# A nanobody interface on an Hpt domain-containing protein

The surface covered by this nanobody is a largely hydrophobic, helical face of an Hpt domain-containing protein, bordered by acidic residues. CDR3 lies across the helices, while CDR2 and part of the framework meet the acidic edge. All structures and binding outcomes here come from computation rather than experiment.

Target sequence: MQDISPTVDFPYLEGFAAGDFVVIDAVLGLFCEQAQIWMALLETDGDQWIDAVHTIKGAARGIGAFPLGEACERAEAVGPAGIGAVRRALDAALLEVEAYRQGLAVRQA

Starting nanobody: QVQLQESGGGLVQAGGSLRLSCATSTHLSNFIVVAWFRQAPGKEREFVAVLSLVNDRTDYANSVKNRFTISRDNAKNTVYLQMNSLKPEDTAVYYCAALTLEEFFSGGRGAYNWGQGTQVTVSS

A model of the two together, with the target as the first chain:
Amino acid sequence: MQDISPTVDFPYLEGFAAGDFVVIDAVLGLFCEQAQIWMALLETDGDQWIDAVHTIKGAARGIGAFPLGEACERAEAVGPAGIGAVRRALDAALLEVEAYRQGLAVRQA
Amino acid sequence: QVQLQESGGGLVQAGGSLRLSCATSTHLSNFIVVAWFRQAPGKEREFVAVLSLVNDRTDYANSVKNRFTISRDNAKNTVYLQMNSLKPEDTAVYYCAALTLEEFFSGGRGAYNWGQGTQVTVSS
């Protein structure tokens, strides 16, 4: 049975921002920009993934991407074996965020 | 820790104008958004205006739209709230609040840094 929890809990984010699309778009845009850097760091040999995972965890929880936050927490506990799950969860979150932001842009027009 | 200091409040007659300032202890490029909130006695704190420091988009509460304007001066590390056509209903303590890049990446919901507030009183 698939978990019915969303990849990004946008109602949670909207509750935080009190429905203000300017705040929501600003934080989601920053998340998208930073994700390019994070993906590169997760692919790098050595220990660079450790700080990246910690940072992704914080940002994920900030925008309501709780499955991504959980994947990050697991990777912190189990080490490099958890990085694959983080990458998959990050890709999923990015897809949802980008679709949501396009919906915001339409509402603004 | 980032500090925000409001100024410019005071007593003004209905129909008058005030400009509030929110001076920050650091460069404005370290913030994602700066917003103004207000709280009247016995009421919940309410949103007034927001400025994205990323793309300069703004938004306003319906009750202040077309009367209030939020803006910034990067050289002075200051965000302003120009308040025109003031009404007795605008009487409140006005707070500036800012969301920093650092606090966003630490996962802090409700991570606004708040100023101490400045009183605005609009008399009939």

Residues are numbered sequentially along each chain, not by an antibody scheme. Mutations are always in the binder, and each round modifies the current lead, the best design up to that point.

## CDR2 and the flank of CDR3

Round 1 introduces N55D+R109V, which seems to help predicted binding. In CDR3, R109 lay against target Y12 and F16, whereas valine meets F16 and G62, plausibly a better fit for this nonpolar patch. In CDR2, D55 brings a like charge near target D25, which asparagine only grazed. Neither mutation is isolated, and both carry forward.

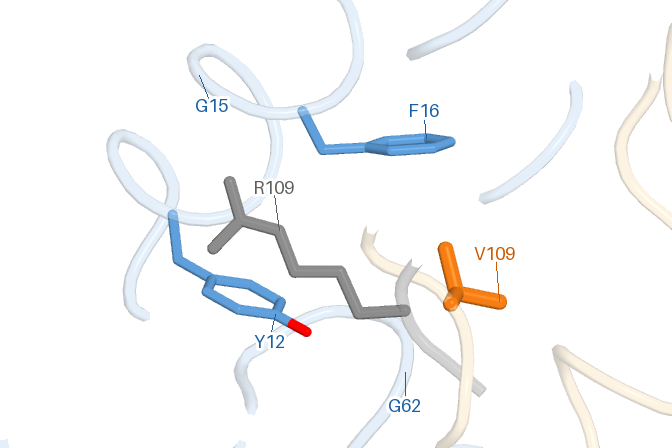
R109V beside target Y12, G15, F16 and G62, with the old side chain gray, the new one orange and target residues blue. Throughout, dashed lines are the polar contacts of just the one model drawn; a bond that most other predictions lack is treated as absent in the text.

In round 2, the S52V variant is predicted to associate more readily than the current lead. This CDR2 serine hardly reached target V22 and A26, but valine rests on A26, probably covering it better than a small hydroxyl can. Binder V50 also gains target V23, and D55 no longer sits close to target D25. The mutation is kept.

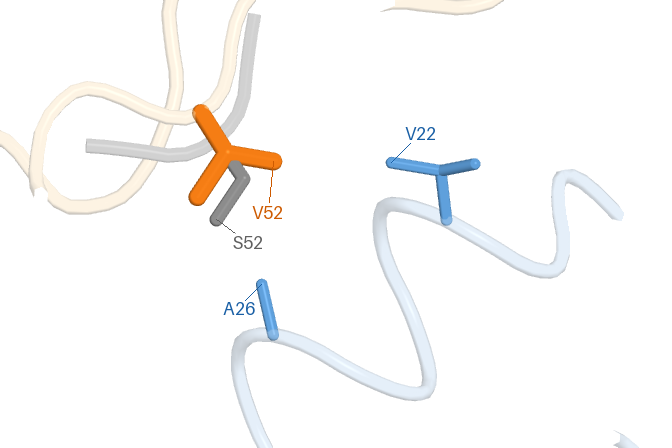
S52V with target V22 and A26.

## CDR3 over the helices

Swapping in F104L in round 3 is expected to leave a weaker binder. The phenylalanine spans target V27, L30, F31, A59 and I63, while leucine reaches only V27 and G62, suggesting that it underfills the hollow between the helices. A backbone hydrogen bond from binder G107 to target G58 also disappears.

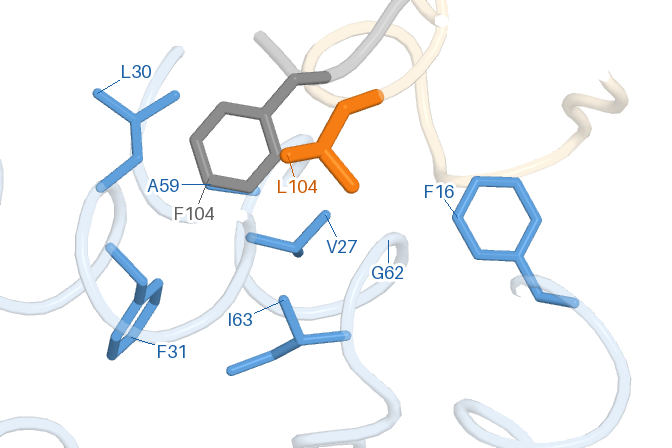
F104L among target F16, V27, L30, F31, A59, G62 and I63.

Round 4 tries L101Y+S106R+G107W in CDR3, which appears to hurt modelled binding. Y101 retains leucine's contact with target L30, but neither R106 nor W107 finds a stable partner. The G107 hydrogen bond to target G58 is lost, and binder F104 leaves target F31. Added bulk may disturb the loop, though no one mutation can be blamed.

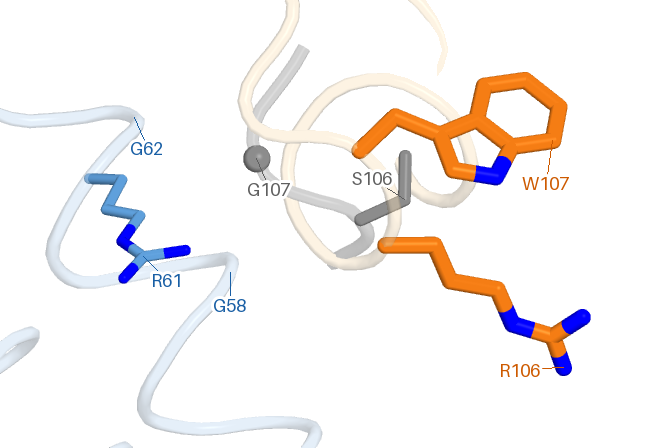
G107W and S106R near target G58, R61 and G62.

The round 5 variant, V50P+L99Y+F105I, is predicted to associate less readily. P50 preserves the contacts with target V22 and V23, while position 99 in CDR3 shifts from target F16 to V27. F105 touched target Q34 and T55, but isoleucine keeps only T55. Its shorter reach is one possible cause, and the current lead stands.

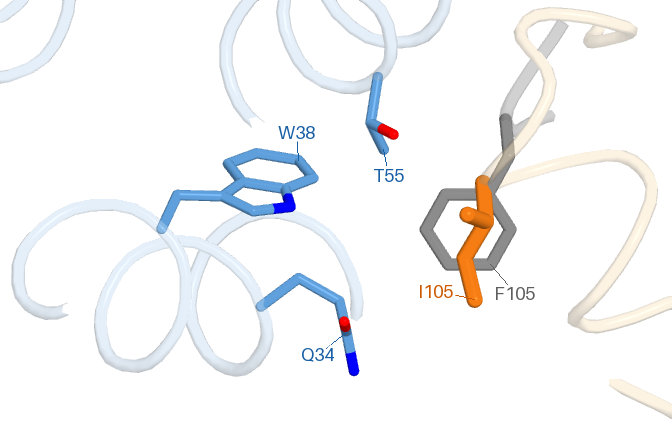
F105I with target Q34, W38 and T55.

## Around target F16

With Y112W, round 6 is expected to give an equally good binder. At this CDR3 position, tryptophan keeps tyrosine's packing against target F16, adds a hydrogen bond to its backbone and extends to target V23. The extra contacts bring no evident advantage, and the mutation is not adopted here.

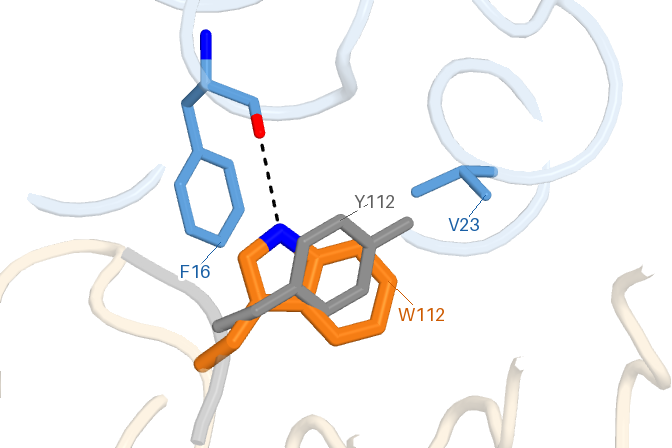
Y112W beside target F16 and V23.

Round 7 combines E103R+A111D+Y112W, which seems to help predicted binding greatly. W112 again bonds to the target F16 backbone and touches V23. Position 103 has no lasting contact before or after, and D111 gives up alanine's faint touch on F16. Elsewhere, binder F104 gains target W38, framework F37 gains target A18 and binder D59 settles against target D20, although the G107 hydrogen bond goes.

Because Y112W alone was neutral, one or both charge changes probably matter, perhaps through loop shape, but their own contacts do not explain the gain. All three mutations enter the current lead.

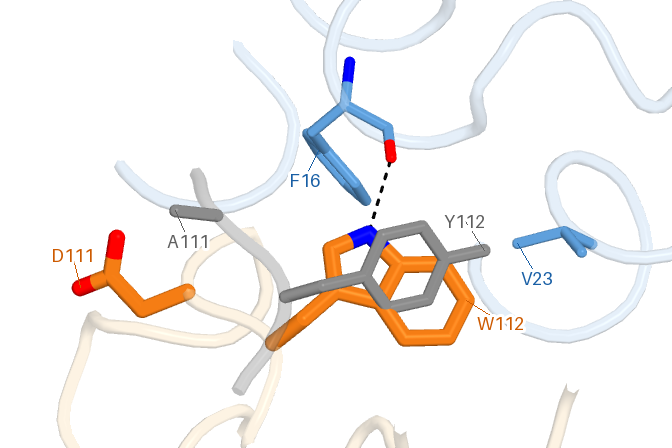
Y112W and A111D near target F16 and V23.

## CDR3 between target V27 and T55

In round 8, F105L+V109P+G110L is predicted to associate far less readily. L105 keeps target T55 but loses Q34. Proline abandons valine's contacts with target V27 and G62 and only brushes Y12, while L110 occupies F16 and G62, where glycine made little contact. Proline's rigidity and the loss of a flexible glycine may both reshape the loop.

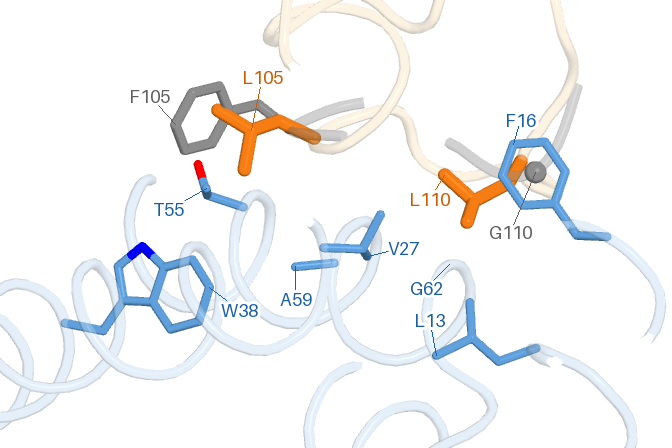
F105L and G110L with target L13, F16, V27, W38, T55, A59 and G62.

Swapping in just F105L+G110L in round 9 is expected to leave a much weaker binder, so the proline is not needed for a large loss. This time L105 holds target Q34 and loses T55. L110 takes over target V27 and G62 from binder V109, apparently displacing a contact rather than adding one, and binder F104 loses target W38.

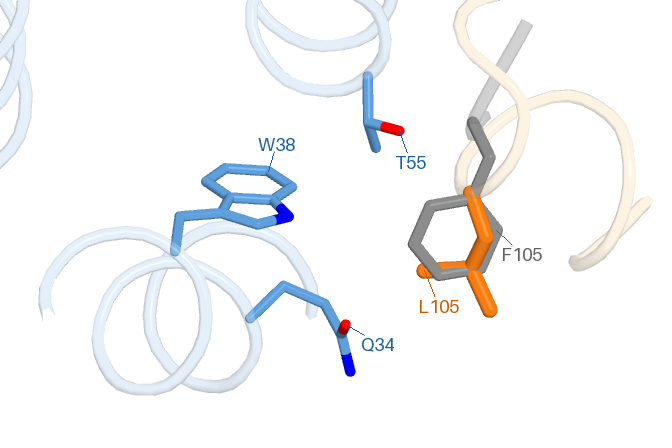
F105L beside target Q34, W38 and T55.

Round 10 applies D59K+F104L+V109I, which appears to hurt modelled binding severely. In CDR2, K59 removes a like charge near target D20, but it loses the packing there and keeps only V22. I109 spreads across target L13, F16, I24 and V27 and forms a backbone hydrogen bond with G62. L104 again reaches only target V27 and G62, and round 3 makes it a likely contributor to the loss.

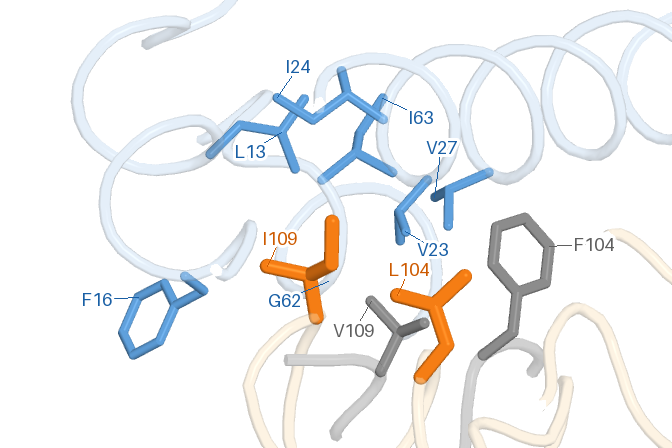
F104L and V109I among target L13, F16, V23, I24, V27, G62 and I63.

The V52S+F105L+G110L variant of round 11 is predicted to associate much less readily. Restoring serine loosens the contact with target A26, reversing round 2. L105 retains only target T55, and L110 covers F16, V27 and G62. Binder V109 loses target V27 and binder F104 loses target W38, much as in round 9.

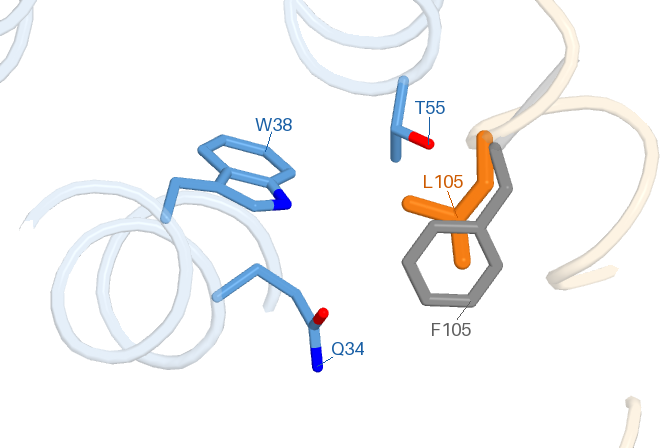
F105L near target Q34, W38 and T55.

## The acidic edge and the central CDR3 residues

Round 12 swaps in R57Y+D59E+F105R and is expected to yield a weaker binder. In CDR2, Y57 trades a salt bridge with target D25 for packing against target V22 and R107, and binder D55 pairs with that arginine. E59 touches only target V22, and R105 only target T55. The new charge pair may not repay these losses, whose separate effects are unknown.

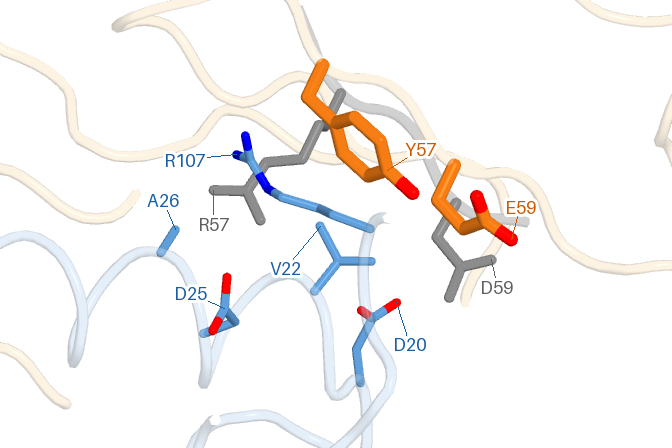
R57Y and D59E with target D20, V22, D25, A26 and R107.

In round 13, L99F+F104L seems to hurt predicted binding sharply. F99 meets target F16 just as leucine did, but L104 merely skims target V27, G58, A59 and I63. Binder F105 picks up target W38, yet an aromatic ring nearby apparently cannot replace the one at 104.

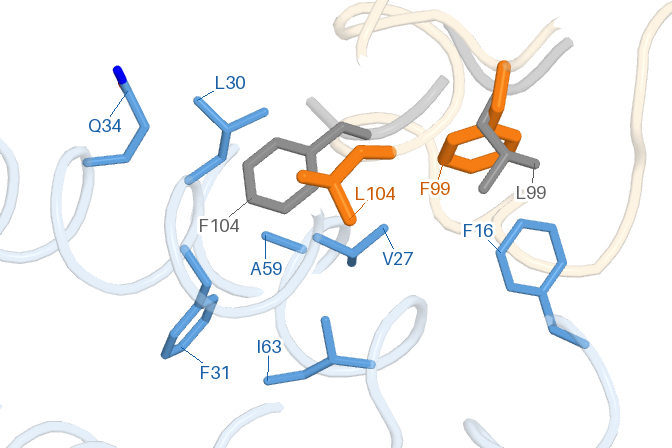
F104L and L99F among target F16, V27, L30, F31, Q34, A59 and I63.

Round 14 isolates F105L, and the variant is predicted to associate far less readily than the current lead. Leucine keeps target T55 but loses Q34, and binder F104 loses target W38. The ring at 105 may therefore both span the target surface and position its neighbour. This mutation could by itself account for the losses in rounds 8, 9 and 11, leaving the cost of G110L uncertain.

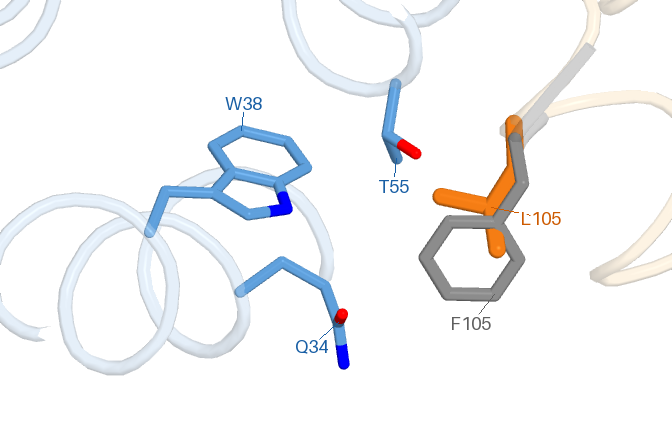
F105L with target Q34, W38 and T55.

Swapping in V50N+R57F+S106T in round 15 is expected to leave a much weaker binder. Previously, V50 covered target V22 and V23, R57 paired with target D25, and S106 grazed target G58. The variant cannot be placed reliably on the target, so its contacts are unknown. Losing nonpolar packing together with the salt bridge is only a possible explanation.

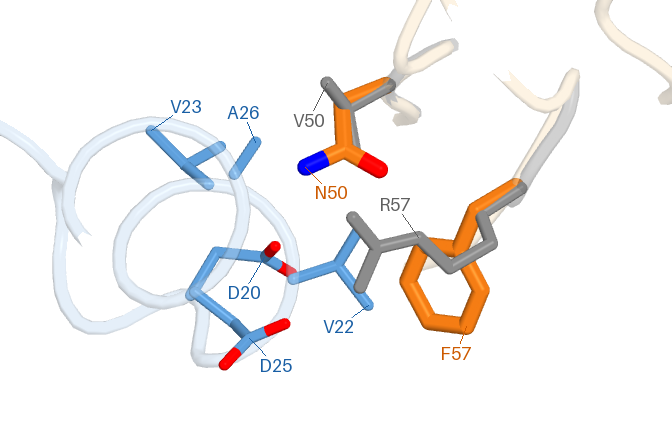
V50N and R57F, laid onto the earlier design's pose, with target D20, V22, V23, D25 and A26.

Round 16 tries V50T+F105Y, which seems neutral for predicted binding. T50 keeps target V23 and exchanges V22 packing for a hydrogen bond to target D20. Y105 preserves both target Q34 and T55 and adds a hydrogen bond to Q34. Both roughly conserve side-chain shape, which may explain the tolerance, and the current lead is unchanged.

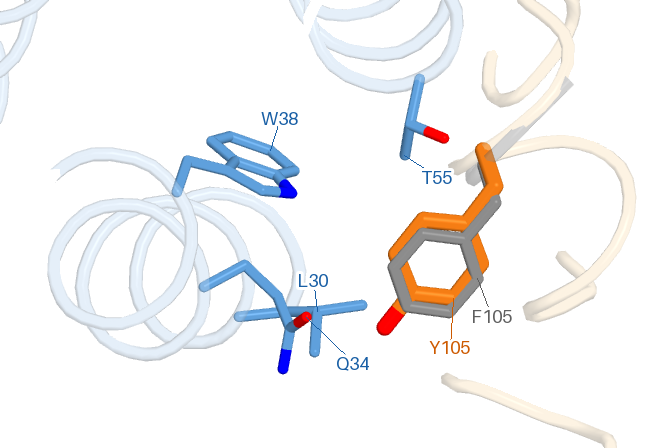
F105Y beside target L30, Q34, W38 and T55.

## The interface as a whole

The best design is that of round 7, carrying S52V+N55D+E103R+R109V+A111D+Y112W. It is predicted to bind far better than the starting nanobody, with a confidently modelled interface.

Final nanobody: QVQLQESGGGLVQAGGSLRLSCATSTHLSNFIVVAWFRQAPGKEREFVAVLVLVDDRTDYANSVKNRFTISRDNAKNTVYLQMNSLKPEDTAVYYCAALTLERFFSGGVGDWNWGQGTQVTVSS

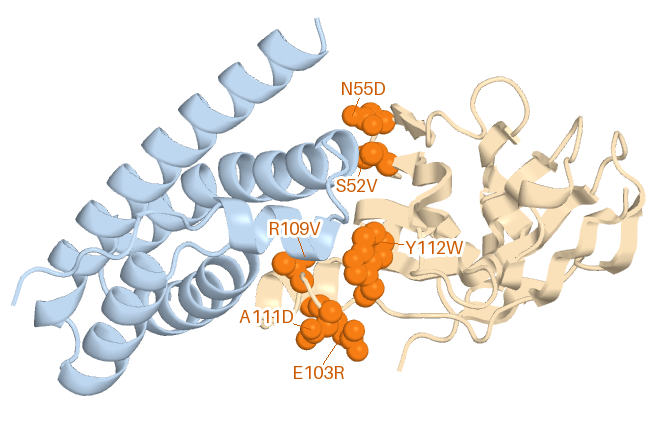
The whole final complex, with the target pale blue, the binder pale orange and side chains that differ from the start as orange spheres.

The predictions favor two adjacent aromatic residues in CDR3. Binder F104 fills the hollow formed by target V27, L30, F31, W38 and A59, while F105 spans target Q34 and T55. Tyrosine appears acceptable at 105, at least alongside V50T.

Around this core, they favor nonpolar side chains: binder V52 on target A26, V50 on target V22 and V23, I32 and L101 on target L30, L99 on target F16, and V109 on target V27 and G62. At the acidic edge, the best design retains the salt bridge from binder R57 to target D25, although its value is never tested alone. Binder R103, D111 and W112 are favored as a set.

The clearest thing to avoid is leucine at 104 or 105, each of which weakens predicted binding by itself. Bulky replacements for binder G107 or G110, proline at 109 and removal of R57 also warrant caution, though the evidence against them comes only from combined mutations.